# Side-chain changes in an antibody Fv against a YcgL domain protein

The target was the YcgL domain-containing protein IPK77_01640 from Gammaproteobacteria.

Target sequence, possibly a single domain of the protein: MKLITQIYRSKKEEGMYLYVRKDEGLTRIPDDLLKLFGKPEPAMVLVLTPEKKLAHAKADVVIEQIEEKGFYLQLPPRDQQDQEAKTIRSKNSKLSG

Starting Fv, with its heavy chain (HC) and light chain (LC) each numbered sequentially: VH: EVQLVQSGAEVKKPGSSVKVSCKASGGTFKYYVISWVRQAPGQGLEWMGAIPFFSGGANYAQKFQGRVTITADESTSTAYMELSSLRSEDTAVYYCARNDLNRYYFEYWGQGTLVTVSS VL: NFMLTQPHSVSESPGKTVTISCTRSSGKIRRNLLQWYQQRPGSAPTTVIYEGSKRPRGVPDRFSGSIDSSSNSASLTISGLKTEDEADYYCQSYDFSKDIMIFGGGTKLTVL

Predicted structure:
Amino acid sequence: MKLITQIYRSKKEEGMYLYVRKDEGLTRIPDDLLKLFGKPEPAMVLVLTPEKKLAHAKADVVIEQIEEKGFYLQLPPRDQQDQEAKTIRSKNSKLSG
Amino acid sequence: EVQLVQSGAEVKKPGSSVKVSCKASGGTFKYYVISWVRQAPGQGLEWMGAIPFFSGGANYAQKFQGRVTITADESTSTAYMELSSLRSEDTAVYYCARNDLNRYYFEYWGQGTLVTVSS
Amino acid sequence: NFMLTQPHSVSESPGKTVTISCTRSSGKIRRNLLQWYQQRPGSAPTTVIYEGSKRPRGVPDRFSGSIDSSSNSASLTISGLKTEDEADYYCQSYDFSKDIMIFGGGTKLTVL
């Protein structure tokens, strides 16, 4: 199975990407999600197969979401944000108890 | 270490409404969804609906469409569930639960809010 | 919507192994969308298995999850049973077409 995928980058939300079928584009993106995402910037075209290795997602899951919903939303790495929050809380707990 | 803290127990009469709150704290990841899940005495878990904090736009289980309203206040990190036209069958513990977007399991749960509907 | 069917109850002795099934009524069961929760009396549910077979931090490795595509079902297996494992267990999945979460009916585990 091959899926010709257009990837858009969010300028508004760093690290956020939308993956869509190239022939459908953004036609199935909910308006509320586009409001969050901001103006989509084309980033790349990628041919997805279920075996394709992606850095932060399983390709078969990405393909399934694109086919069923019309898009896949890649979010910023969770562990980095959680670790930054832990560091801040650790410092604050010393000050506030 | 995300915490979800819900409002206290409520006793309501049939035909009235209840509004339960769920305050999220303790994390910086903002791309999450709050669901409401209820459990009648001796019964299983029943998903009622959800709201993505980042976009709004609540989604509801068909059974509750027209009776449930789920909202979010991003400024206070608080979600609300309002259930109207209460019946005795609505007596249940109401939980809020959180999943991160694109992750389809509830990693964090509120403590539950008992709503009792009786004459 | 599809349904997730679980046995109403199971029981087994301490030290033994129990398996709880979760069968999807229509459409293909998907590992990445299949979760298990434990709920002790008076408490909120907690995740014991997510994405078919993954364990959250702090969940002992005697809890395991699997998918059987041929029977369109998932299994939660608990080996080395302890009395503290006595709880209700729910499977849960997601329906992309309606954007809804679906729970199984729940299974009461008794450890005798």

All structures here were predicted, and every verdict on binding was computed from them rather than measured.

## The heavy-chain loops

The first variant, HC L101P in CDR-H3, had a predicted interface far less stable than that of the starting design. The leucine had rested against target L73 and L75, whereas the proline variant could not be placed on the target with confidence. Proline offers less hydrophobic reach and restricts the backbone, so it may have cost both packing and loop shape.

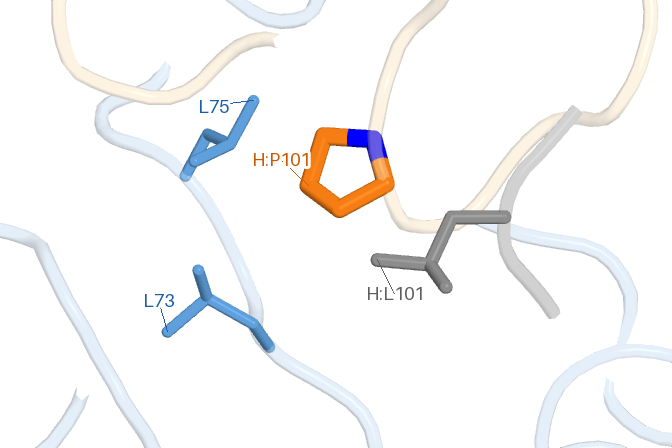
HC L101P beside target L73 and L75, with the old side chain in gray, the new one in orange and target residues in blue. The close-ups each come from a single predicted structure, whose polar contacts are dashed; the text counts only contacts that most of the models share.

For HC E107W, further along CDR-H3, modelled binding was weaker than that of the running best. The glutamate had formed a salt bridge with target R78. In a shifted pose, the tryptophan lay against target K86 and R89 and its backbone hydrogen-bonded to target N92, while HC E1 met target K91. These new contacts apparently did not make up for the original arrangement and its charge pair.

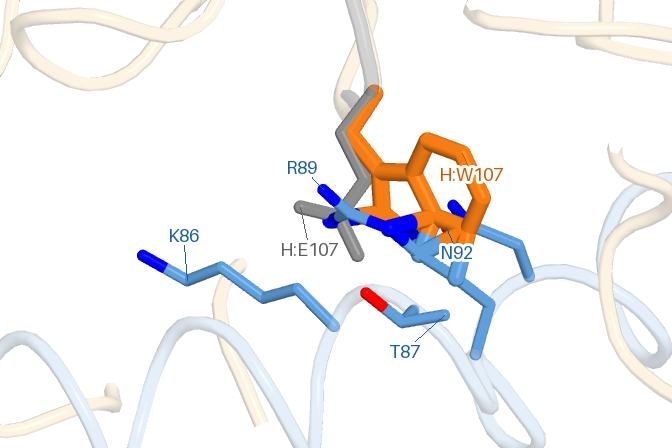
HC E107W with target K86, T87, R89 and N92, the old binder superposed on the new pose.

The HC Y31T variant, in CDR-H1, was predicted to lose a great deal of affinity. The tyrosine had hydrogen-bonded to target E13 and packed against E13, M16, L36, L75 and P76. With threonine, no reliable binding mode emerged. Threonine retains a hydroxyl, but is probably too short to cover that hydrophobic patch and reach the glutamate.

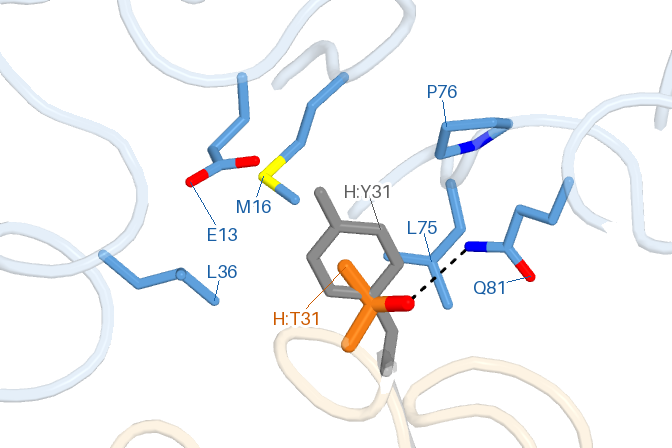
HC Y31T with target E13, M16, L36, L75, P76 and Q81.

After HC G57K in CDR-H2, the computed interface was more stable, and this variant became the running best. Like the glycine, the lysine only grazed target D32, although nearby HC F54 gained packing against target L33. A positive charge near an aspartate may have helped, as may a less flexible loop, but the direct contacts did not settle the reason.

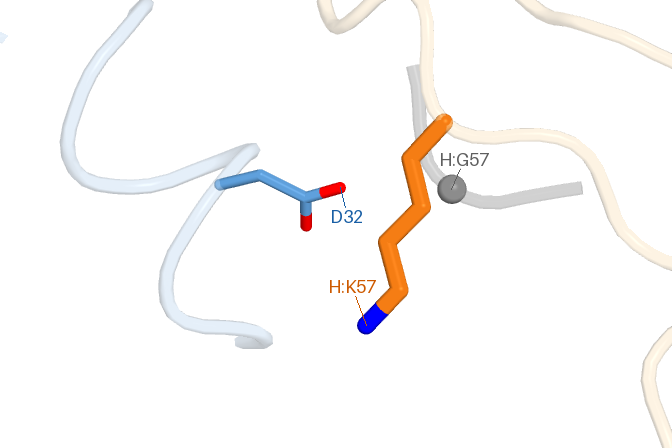
HC G57K with target D32.

## CDR-L3 and CDR-H1

With LC F96R in CDR-L3, predicted binding was far weaker than that of the running best. The phenylalanine had lain against Q65, E68 and K69 on a target helix, and the arginine variant yielded no trustworthy pose. Long polar side chains have carbon-rich stems on which a ring can rest. That packing seemingly suited this site better than a positive charge, which would have faced target K69 as well as E68.

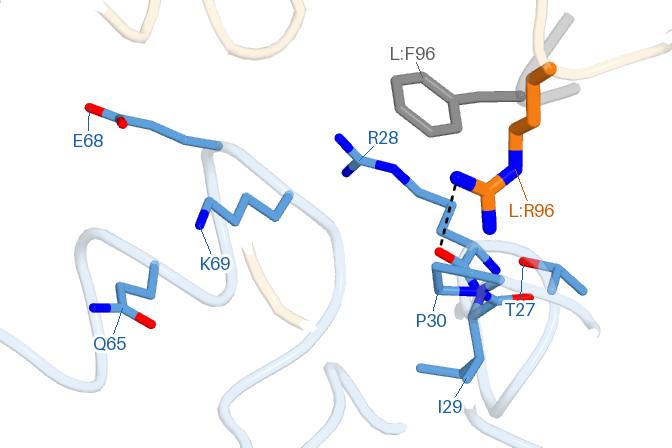
LC F96R with target T27 to P30, Q65, E68 and K69.

The HC F29Y variant, in CDR-H1, was expected to keep about the affinity of the running best and was not carried forward. The phenylalanine had packed against target L75 and R78. Tyrosine kept the R78 contact and exchanged the L75 packing for a hydrogen bond to the backbone of target P76, apparently an even trade.

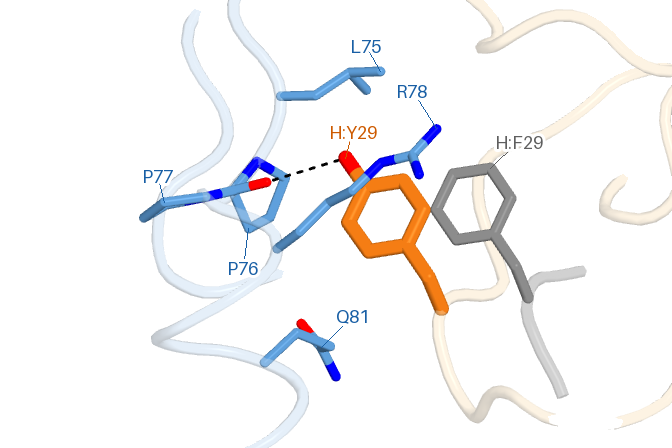
HC F29Y with target L75, P76, P77, R78 and Q81.

HC F29V, at the same position, made the modelled interface more stable and joined HC G57K in the running best. Valine gave up the ring's contacts with target L75 and R78 and made no lasting ones of its own. However, the binder repositioned, and HC N102 gained a hydrogen bond to target Y72 and another, through its backbone, to target Q65. The benefit was probably indirect, with the smaller side chain letting CDR-H3 seat differently.

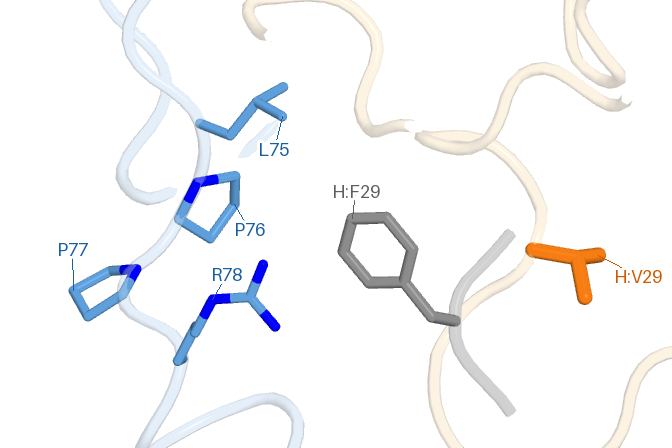
HC F29V with target L75, P76, P77 and R78.

## CDR-H3 and CDR-L1

For HC Y104T in CDR-H3, computed binding was much weaker than that of the new running best. The tyrosine had hydrogen-bonded to target K69, while threonine had no consistent hold on the target. The pose moved, and HC N102 lost its bond to target Y72. The long aromatic side chain may have both reached the target and supported the surrounding loop.

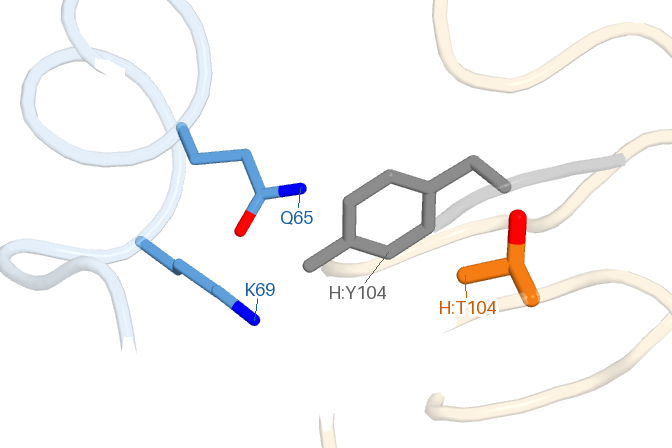
HC Y104T with target Q65 and K69.

The HC N99W variant, near the start of CDR-H3, was predicted to lose affinity. Neither residue engaged the target persistently, so direct contacts did not explain the result. The pose did change, which might reflect the difficulty of fitting a bulky indole at the base of the loop.

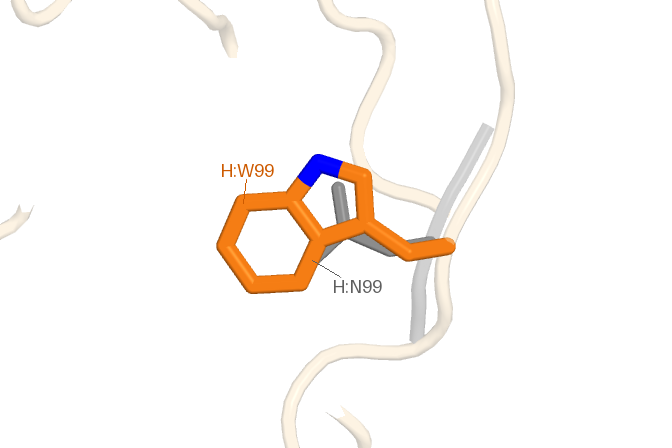
HC N99W, with no target residue near enough to be drawn.

The interface after HC Y104D was far less stable in the prediction. Aspartate replaced the tyrosine's hydrogen bond to target K69 with a salt bridge, but the binder shifted and HC N102 lost its bonds to target Q65 and Y72. Together with the threonine variant, this suggested that the tyrosine's size and shape mattered more than matching the lysine's charge.

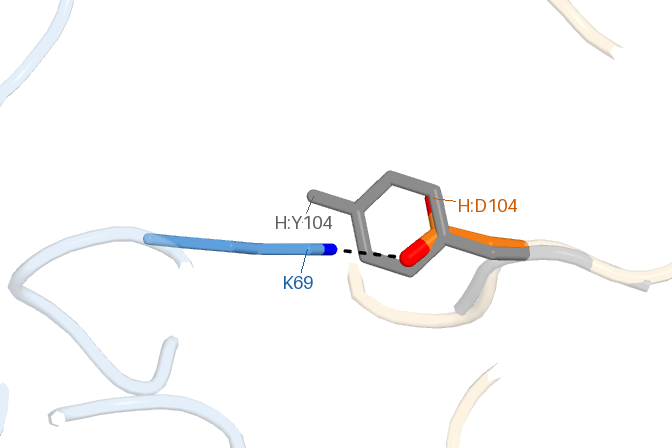
HC Y104D with target K69, the old binder superposed on the new pose.

With LC N32R in CDR-L1, modelled binding fell far below that of the running best. The asparagine had hydrogen-bonded to target D60 and touched V61, and arginine kept only the V61 contact. As the pose adjusted, HC Y104 gained a hydrogen bond to target Q65, while HC N102 lost those to Q65 and Y72. Although its charge complemented D60, arginine was probably too long for a site that suited a compact amide.

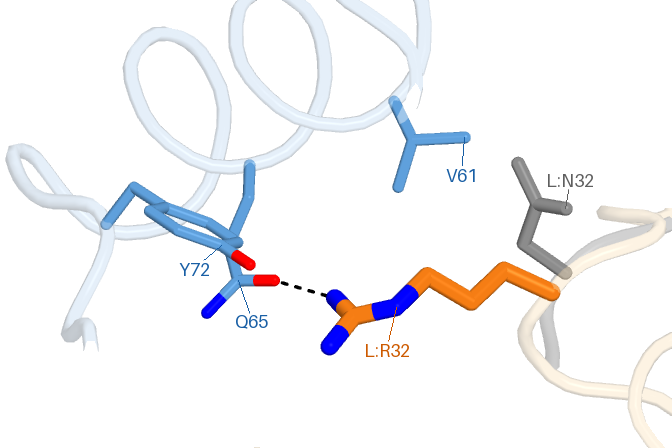
LC N32R with target V61, Q65 and Y72, the old binder overlaid on the new pose.

The HC L101W variant was expected to lose much of the affinity of the running best. Tryptophan preserved the leucine's packing against target L73 and L75 and added a hydrogen bond to the L73 backbone. Elsewhere, the altered pose separated HC F54 from target L33 and HC D100 from target L75, and broke the bond between HC N102 and target Y72. Alongside the proline result, this implied a fit specific to leucine's shape, with extra bulk disturbing the neighbours.

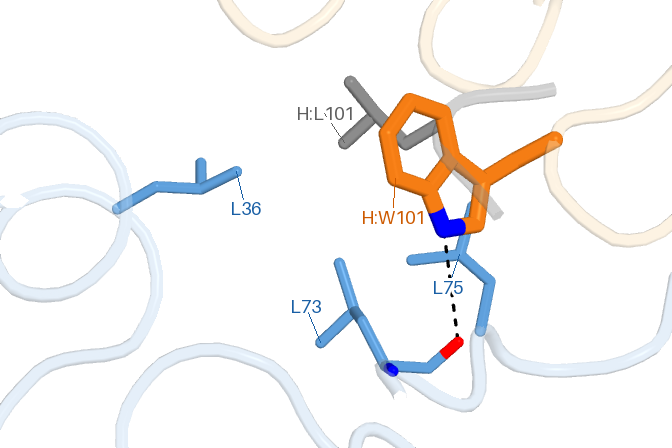
HC L101W with target L36, L73 and L75.

After LC R30Y in CDR-L1, the computed interface was less stable. The arginine had packed against target E64 and formed salt bridges with E64 and E68, whereas tyrosine packed against and hydrogen-bonded to E68 alone. The binder moved, costing HC D100 its contact with target L75 and HC N102 its bonds to target Q65 and Y72. A rigid ring may have been less able than a flexible chain to serve both glutamates.

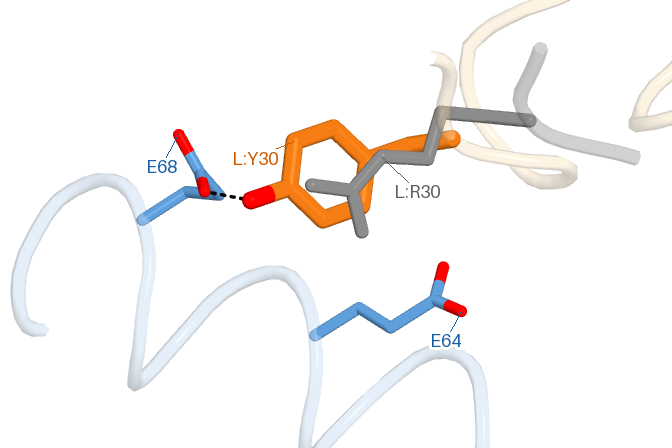
LC R30Y with target E64 and E68.

For HC D100Y in CDR-H3, predicted binding was on par with that of the running best, which stayed unchanged. The aspartate had touched target L75, and tyrosine extended that packing to R78. In the accompanying shift, HC N102 lost its hydrogen bonds to target Q65 and Y72, so gain and loss may have cancelled.

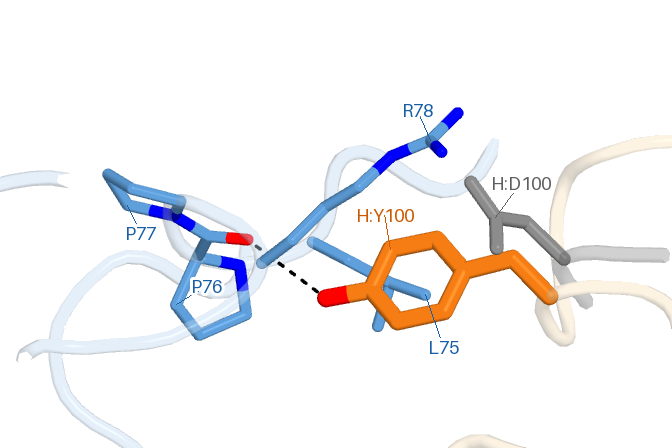
HC D100Y with target L75, P76, P77 and R78.

## The light-chain loops and HC position 100

The LC P56A variant, in CDR-L2, was predicted to retain roughly the same affinity and was not adopted. Neither proline nor alanine made sustained contact with the target. HC Y31 picked up packing against target Q81, with no evident benefit.

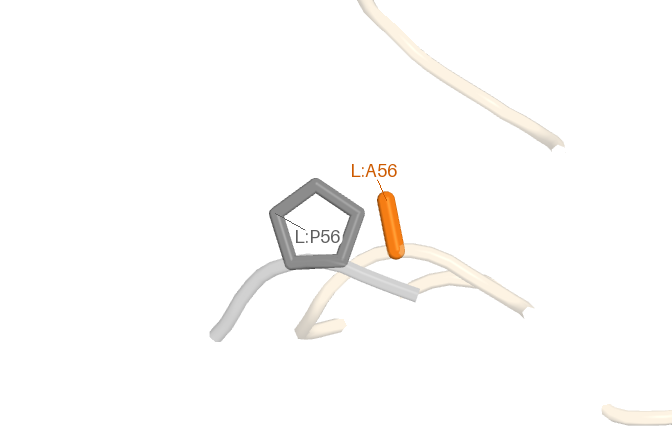
LC P56A, with no target residue close enough to appear.

With LC R30Q, the modelled interface was about as stable as before, and arginine stayed in the running best. Glutamine kept the packing against target E64 and replaced the salt bridges to E64 and E68 with hydrogen bonds. A change of pose also brought LC K54 near the like charge of target K58. Compared with the tyrosine variant, this suggested that engaging both glutamates mattered more than carrying a positive charge.

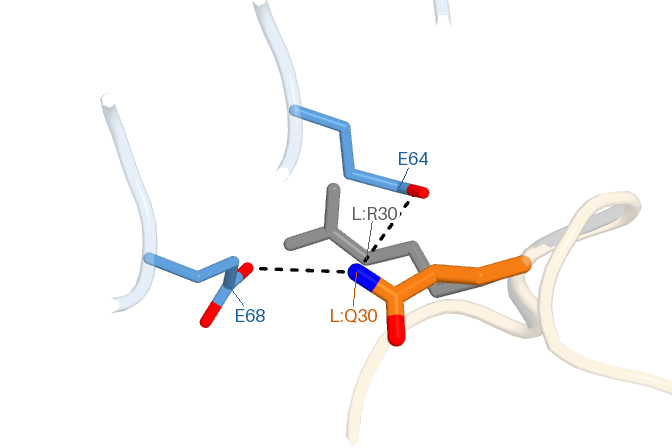
LC R30Q with target E64 and E68.

For HC D100L, computed binding was stronger than that of the running best, and the change was carried forward. Leucine kept the aspartate's contact with target L75 and also reached Q80. In the adjusted pose, HC T28 hydrogen-bonded to target D79, while HC N102 gained packing against target Y72 and a hydrogen bond to Q80. A hydrophobic side chain probably suited L75 better than a carboxylate did, and unlike tyrosine, leucine fitted without sacrificing the existing bonds of HC N102.

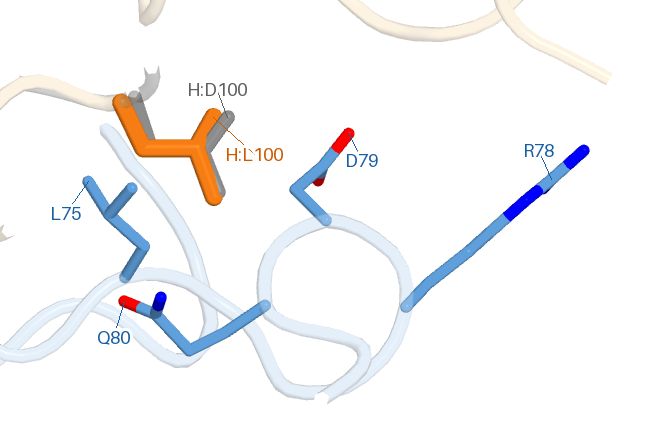
HC D100L with target L75, R78, D79 and Q80.

The LC F96Y variant was expected to roughly match the affinity of this running best, and phenylalanine was retained. Tyrosine preserved the ring's contacts with target Q65, E68 and K69, and added packing and a hydrogen bond with E64. Meanwhile, HC Y104 lost its packing against target Q65, as did LC L33 against E64. In light of the arginine variant, the ring appeared to be the important feature, with the hydroxyl merely redistributing contacts.

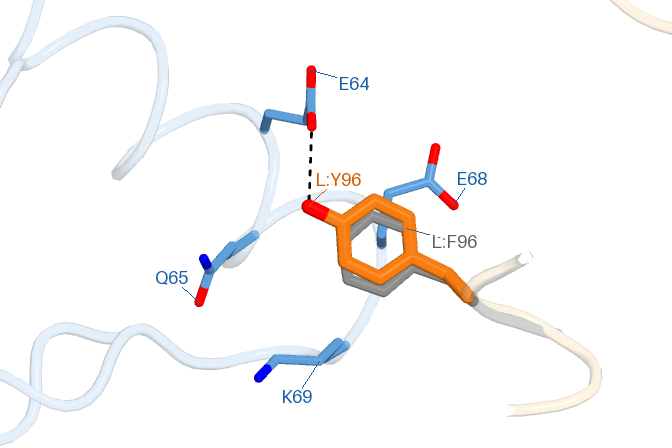
LC F96Y with target E64, Q65, E68 and K69.

## The interface as a whole

The best design overall carried HC F29V/G57K/D100L and an unchanged LC. It was predicted to bind far better than the starting design, and its interface was modelled with confidence. In this complex, HC K57 packed against target D32 and formed a salt bridge with it, a closer engagement than when the lysine was introduced.

Final sequences: VH: EVQLVQSGAEVKKPGSSVKVSCKASGGTVKYYVISWVRQAPGQGLEWMGAIPFFSGKANYAQKFQGRVTITADESTSTAYMELSSLRSEDTAVYYCARNLLNRYYFEYWGQGTLVTVSS VL: NFMLTQPHSVSESPGKTVTISCTRSSGKIRRNLLQWYQQRPGSAPTTVIYEGSKRPRGVPDRFSGSIDSSSNSASLTISGLKTEDEADYYCQSYDFSKDIMIFGGGTKLTVL

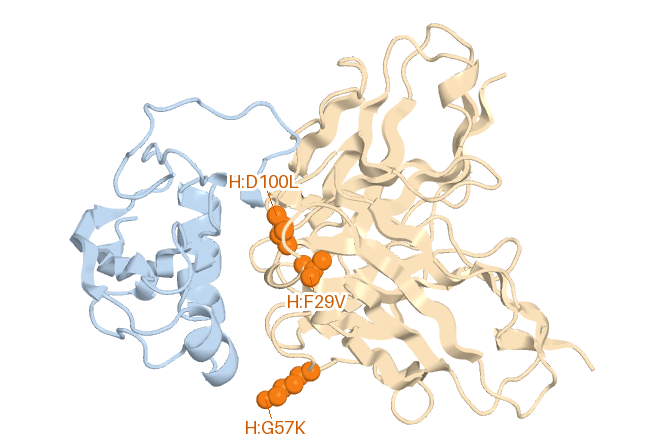
The whole final complex, with the target in pale blue, the binder in pale orange and the side chains of HC F29V/G57K/D100L as orange spheres.

On the target's hydrophobic surface around M16, L73, L75 and P76, the predictions favored tyrosine at HC 31, which also bonded to target E13, and leucines at HC 100 and 101. Beside them, HC N102 linked to target Q65, Y72, Q80 and the L73 backbone. It was never varied, but its contacts grew in two of the improvements and shrank in several setbacks, as well as in one neutral variant. Nearby, valine was preferred to a ring at HC 29, and lysine to glycine at HC 57, opposite target D32.

Along the target's helical surface from D60 to K69, the predictions favored a compact asparagine at LC 32, a flexible hydrogen-bond donor such as arginine or glutamine at LC 30, phenylalanine or tyrosine at LC 96, and tyrosine at HC 104.

They disfavored proline at HC 101, short replacements for the tyrosines at HC 31 and 104, tyrosine at LC 30, and tryptophan at HC 99, 101 or 107. They also disfavored arginine at LC 32 or 96 and aspartate at HC 104, despite an opposite charge nearby on the target. At those sites, predicted binding appeared to depend more on a side chain of the appropriate size and shape than on a new charge pair.